The target, UPF0235 protein BJ993_003877 from Nocardioidaceae: MEIEPDQPWWRPEQGSTTTWLLSVRVQPGASRTGVAGPTGPEGAELKVRLASPPVDGRANEELVRWLARELGVPRSAVTLVRGQTSRSKQLRIDTTNRRS

The starting design, a 94-residue minibinder: SALLDDAYFEKRAQYARIGVTPALLARYDELSRRNAAFFAEQDRRVESGEFDYDDYFRQLEALDAEFDELYRGMGPYVRRDREREAAARGRRRQ

Predicted complex (target, then binder):
């Protein structure tokens, strides 16, 4: 998975050269976690299917774990900053220690 | 209640501010309530051992298709708002 700064779901965090904001909309309860394409007005969010139960807070853990793996960053580099209980979520991604 | 959350209210206010029509806002409200009710019912089915993955995905995909149609309808208002912002920034720089 690549950071694509021209896509509307990626945005550089103000005041940083290594930190990005990612906007997603989640679909929990999938058999496999993966990207499902753009969603939201003007494609402002990336739809992500999550292999987690439809209930409980495990969706956030699965999303963070999966993103860290896909982006090649430590798990501590992925922070859920908005949308703890929402399908629409925003995450901060620190690319300082990203594996290329 | 647990049916609608802060993210819904925040997005609804944003859509209203940029001029999304009352009809589109009403549709957004309806779909948001249906989405919340859908997940509440699925929670109940998991807890009671009645959850059916195929039925769950069928209903979720149908619901999200309705959201995607609504989002397409909102597109012109989002674009118009971006254009107004750009024009306003141009005037302030003079």

The site spanned target strands bearing R25, Q27, E45, K47 and R82, and the loops around G29, P41, P54 and S86. The binder met this mix of charges, prolines and exposed backbone with three helices.

All structures and outcomes here were computed rather than measured, so each binding effect is a prediction. Each mutant carried one swap and was compared with the baseline, the best design up to that point.

## Y71->W

Computed against the starting design, Y71->W was negative for binding. Y71, in binder helix 3, had rested on target G40 and P41, and the mutant could not be placed reliably on the target. The larger indole may have fitted this loop poorly.

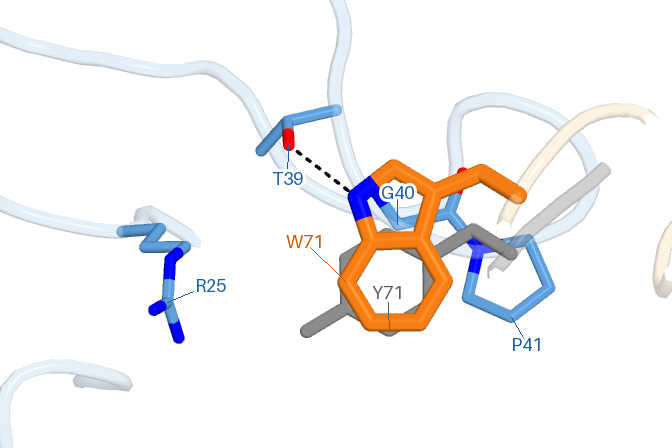
Y71->W beside target R25, T39, G40 and P41, with the old side chain gray, the new one orange and target residues blue. Here and below, any dashes link polar atoms that lie close in one sampled model; a bond that most other predictions lack is treated as absent in the text.

## Y71->F

Introducing Y71->F into the binder lowered its predicted affinity. Phenylalanine kept the ring that had covered target G40 and P41, yet no dependable complex emerged. Both replacements lacked tyrosine's hydroxyl, which suggested that this group mattered.

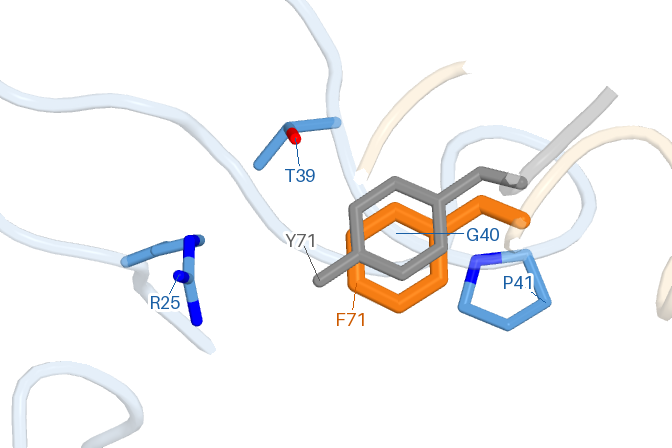
Y71->F with target R25, T39, G40 and P41.

## D68->N

For modeled binding, D68->N was strongly detrimental. D68, in binder helix 3, had hydrogen-bonded to target T39, whereas the mutant's placement was uncertain. Asparagine can also form hydrogen bonds, so the lost charge, near target K47, was a plausible cause.

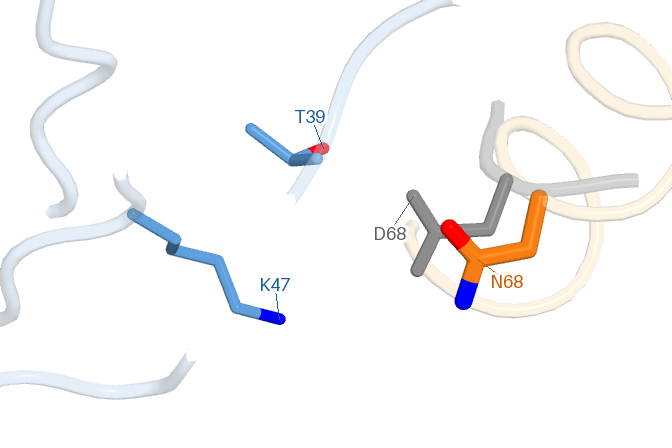
D68->N near target T39 and K47.

## F57->Q

The binding prediction for F57->Q was a large gain, and this mutant became the baseline. In binder helix 3, F57 had lain against target G29 and A30. Q57 instead hydrogen-bonded to the backbone of G29, as binder Y53 now did too. The exposed backbone apparently suited a polar amide better than a nonpolar ring.

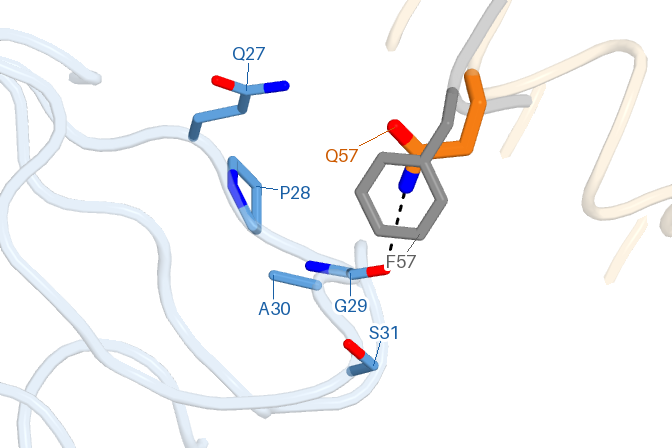
F57->Q along target residues Q27 to S31.

## N35->A

Against the new baseline, N35->A was computed to be negative for binding. N35, in binder helix 2, had hydrogen-bonded to target R87, while alanine made no lasting contact. Binder D5 gained contacts with target G83 and Q84, and binder D6 with target R82, but these seemingly did not offset the missing polar group.

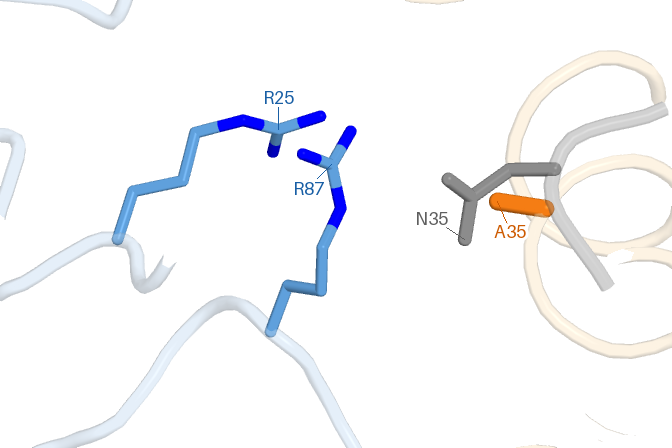
N35->A with target R25 and R87.

## D5->L

Putting D5->L into the binder reduced its expected affinity. D5, in the binder's N-terminal loop, had touched and hydrogen-bonded to target S86, whereas leucine only grazed target R82. A hydrocarbon side chain probably could not replace that polar attachment.

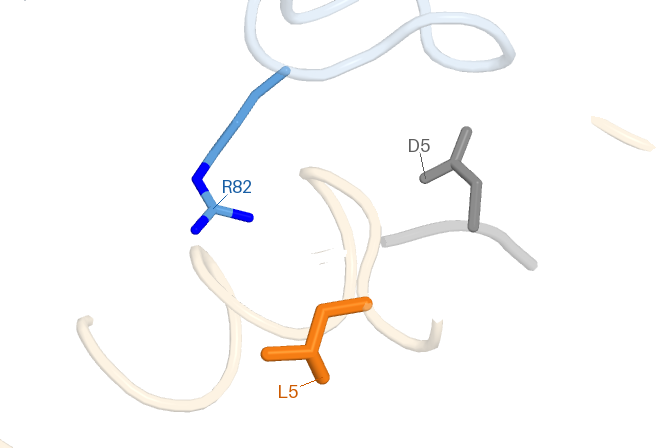
D5->L near target R82, with the old binder laid onto the new pose.

## K11->I

As far as predicted binding went, K11->I was highly detrimental. K11, in binder helix 1, had formed a salt bridge with target E45 and leaned on target S88. With isoleucine no trustworthy arrangement was found, perhaps because it offered neither lysine's charge nor its reach.

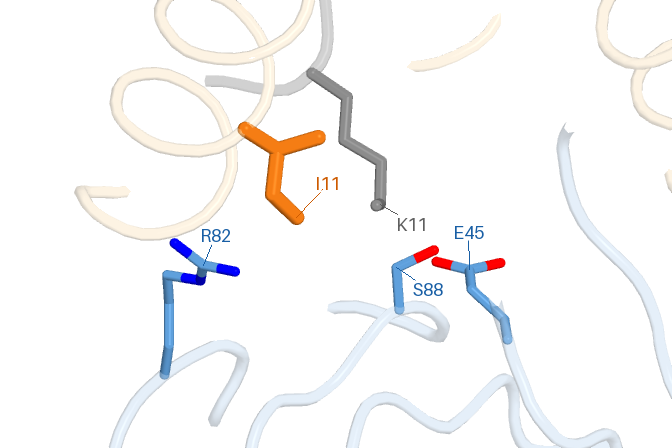
K11->I with target E45, R82 and S88.

## R79->W

The computed binding call for R79->W was a large loss. R79, in binder helix 3, had lain along target E42 and formed a salt bridge with it. The mutant's binding mode was unresolved, but a bulky, neutral ring was presumably a poor partner for that carboxylate.

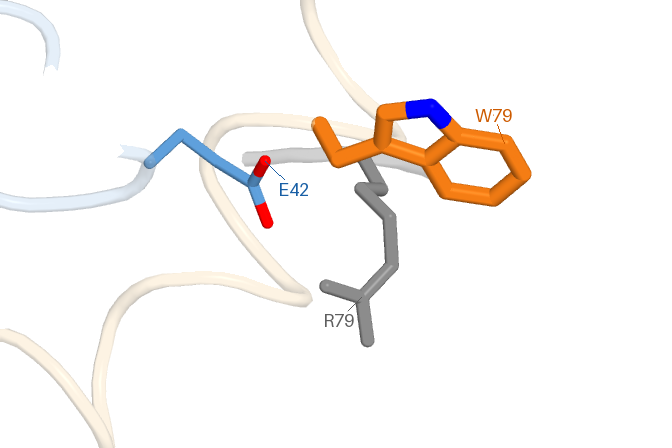
R79->W beside target E42.

## N35->S

Modeled against the baseline, N35->S was positive for binding and was carried forward with Q57. Serine gave up the hydrogen bond to target R87 and merely brushed that residue. Binder D5 gained contact with target G83 and a hydrogen bond to the Q84 backbone, while binder D6 met target R82.

Alanine had brought the same distant contacts and fared worse, so these alone did not explain the result. A side chain both small and polar may have been the better compromise.

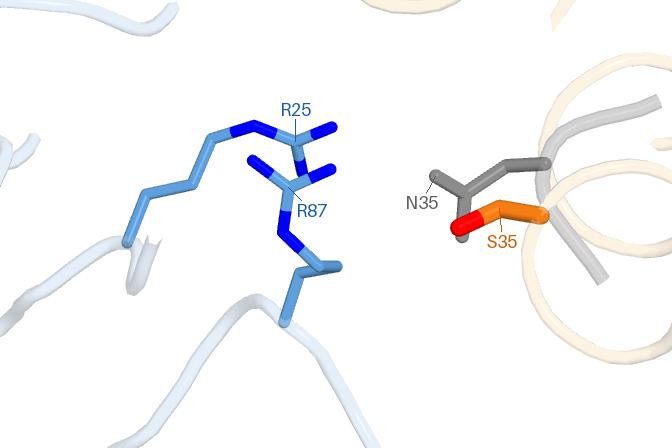
N35->S with target R25 and R87.

## D5->E

Introducing D5->E sharply lowered predicted affinity. Binder D5 by now hydrogen-bonded to the backbone of target Q84, T85 and S86, and to the side chains of the last two. Glutamate scarcely met T85, and binder D6, A7 and F39 also lost contacts. The charge was unchanged, so the extra methylene likely put the carboxylate out of register.

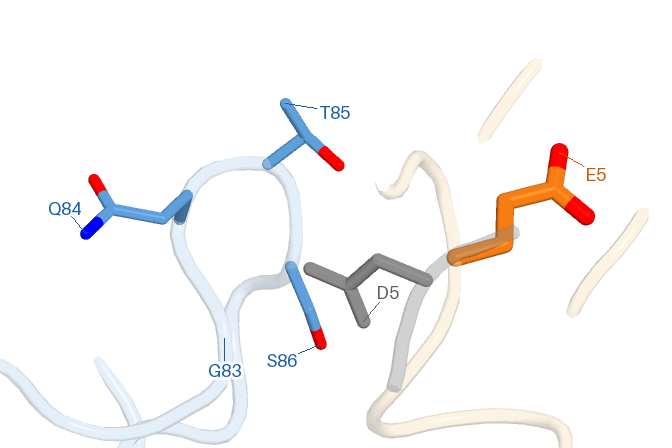
D5->E at target G83, Q84, T85 and S86.

## M74->F

In terms of computed binding, M74->F was very detrimental. Both side chains sat against target P41 from binder helix 3, although binder F39 lost its contact with target P54. The local contacts did not account for so large an effect; the rigid ring may have shifted the binder.

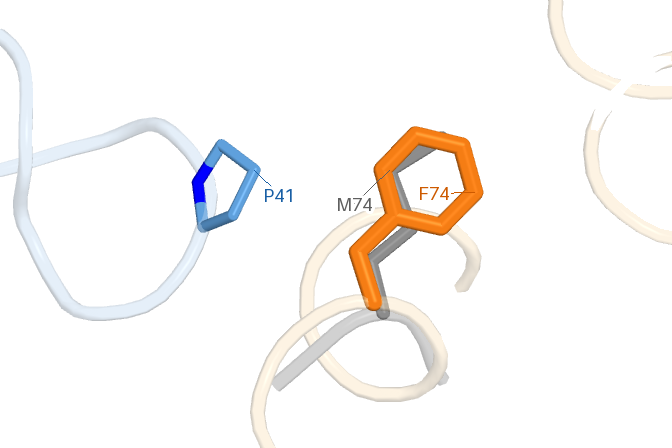
M74->F beside target P41.

## D6->G

The binding prediction for D6->G was a heavy loss. D6, in binder helix 1, had rested on target R82 and hydrogen-bonded to the G83 backbone. Glycine kept neither contact, and neighboring D5 lost part of its hold on the same target loop, possibly because the start of the helix loosened.

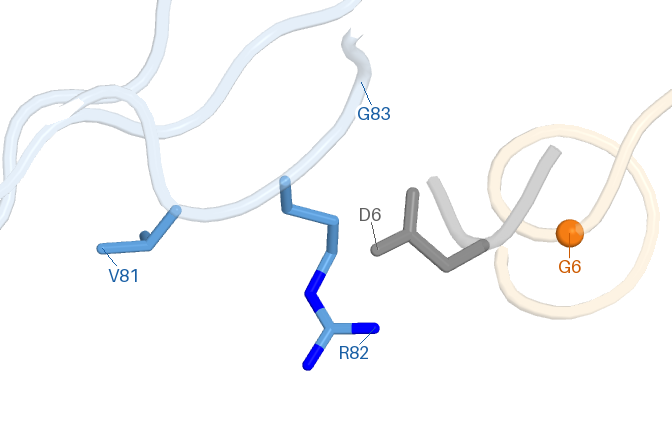
D6->G with target V81, R82 and G83.

## Binder R82->N

Computed against the baseline, R82->N in binder helix 3 was negative for binding. The arginine had hydrogen-bonded to the backbone of target E42. Asparagine, probably too short to span the gap, held no regular contact, and binder F39 came away from target P54.

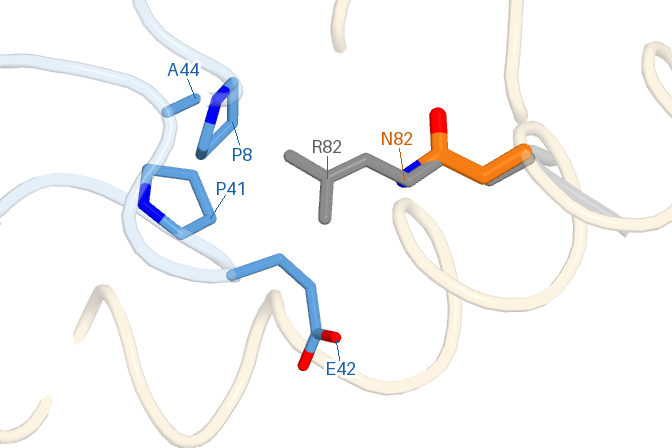
Binder R82->N with target P8, P41, E42 and A44.

## E10->W

Introducing E10->W left predicted affinity about the same, and the baseline retained E10. This helix 1 glutamate had both lain against target R82 and formed a salt bridge with it. Tryptophan kept only the packing, but aromatic rings pair well with arginine, which may have compensated.

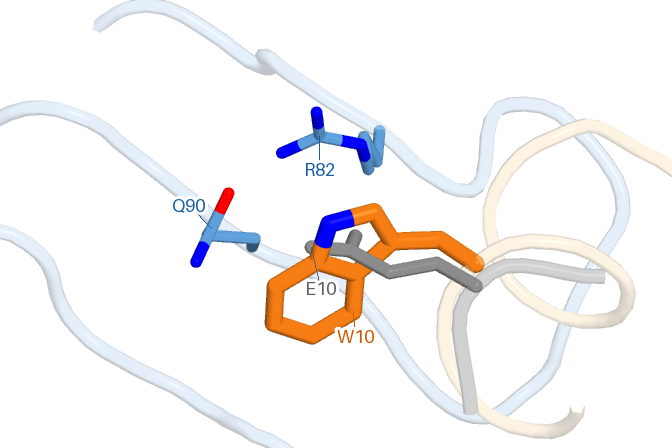
E10->W near target R82 and Q90.

## G75->Y

For expected binding, G75->Y was severely detrimental. G75, in binder helix 3, had made only glancing contact with target E42, and the mutant gave no credible docking. There was probably no room for a large ring so close to the target.

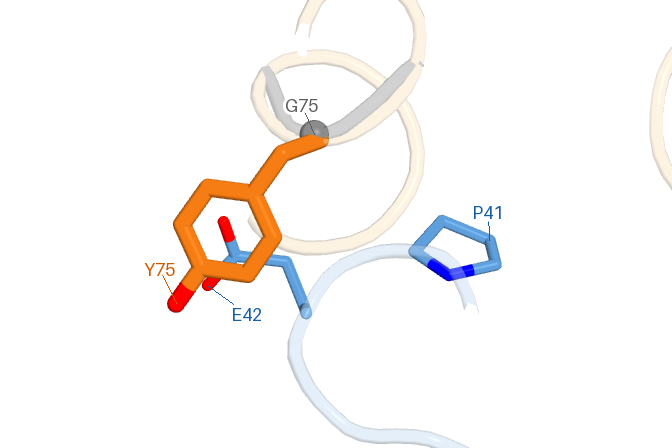
G75->Y near target P41 and E42, with the mutant laid onto the earlier design's pose.

## D43->S

The modeled binding call for D43->S was a gain, and the swap joined the baseline. D43, in binder helix 2, had pressed against target V55, whereas serine only skimmed P54 and V55. Binder V46 gained contact with target P53, while binder D5 lost its packing against target S86. A smaller, uncharged residue may have let the helix settle against the nonpolar stretch around P54.

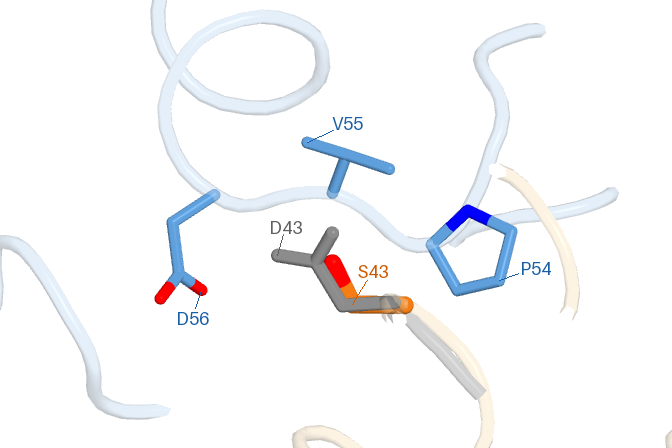
D43->S with target P54, V55 and D56.

## L3->I

As far as predicted binding went, L3->I was neutral, and it was not kept. Either residue, in the binder's N-terminal loop, hardly reached target T85. Binder D5 regained its packing against target S86, without evident benefit.

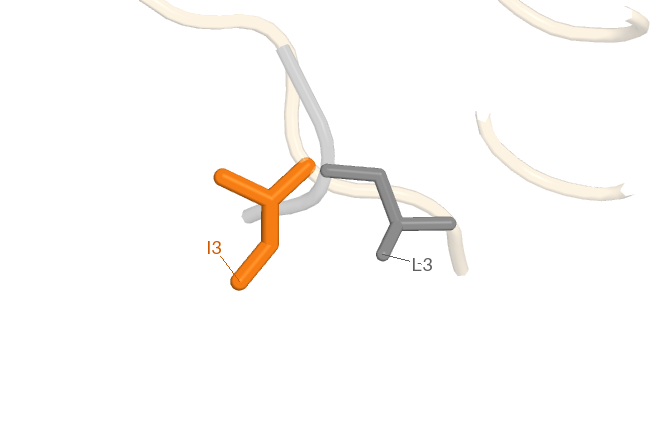
L3->I, with no target residue close enough to be drawn.

## What the target favored

The best design combined F57->Q, N35->S and D43->S, and was predicted to bind far better than the start, through a confidently modeled interface.

Its sequence: SALLDDAYFEKRAQYARIGVTPALLARYDELSRRSAAFFAEQSRRVESGEFDYDDYQRQLEALDAEFDELYRGMGPYVRRDREREAAARGRRRQ

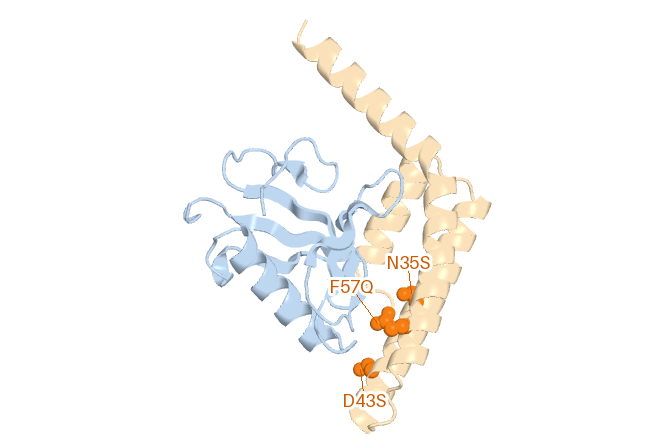
The final complex, with the target pale blue, the binder pale orange and the side chains that differ from the start as orange spheres.

The predictions favored well-fitted polar groups opposite exposed target backbone: binder Q57 at target G29, and binder D5 and D6 along the target loop from G83 to S86. They also favored long, positive side chains opposite acidic residues, with binder K11 at target E45 and binder R79 and R82 at target E42. Binder D64, never varied, paired with target R25 and R87. Aspartate was preferred to asparagine at binder position 68, although its starting hydrogen bond was absent from the final model.

The target's prolines took nonpolar and aromatic partners. Binder Y15, Y71, M74 and V78 covered target P41, while binder F39, V46, F51 and Y56 surrounded target P54. Of these, only Y71 and M74 were tested, and both outperformed their replacements; Y71 also hydrogen-bonded to target R25 in the final model. Small, polar serine did best at binder positions 35 and 43, and positions 3 and 10 each tolerated the swap tried.

On the binder, the predictions argued against bulky rings at 74, 75 and 79, removing the hydroxyl at 71, alanine at 35, losing the charged side chains at 6, 11, 68 and 82, and making D5 either longer or nonpolar.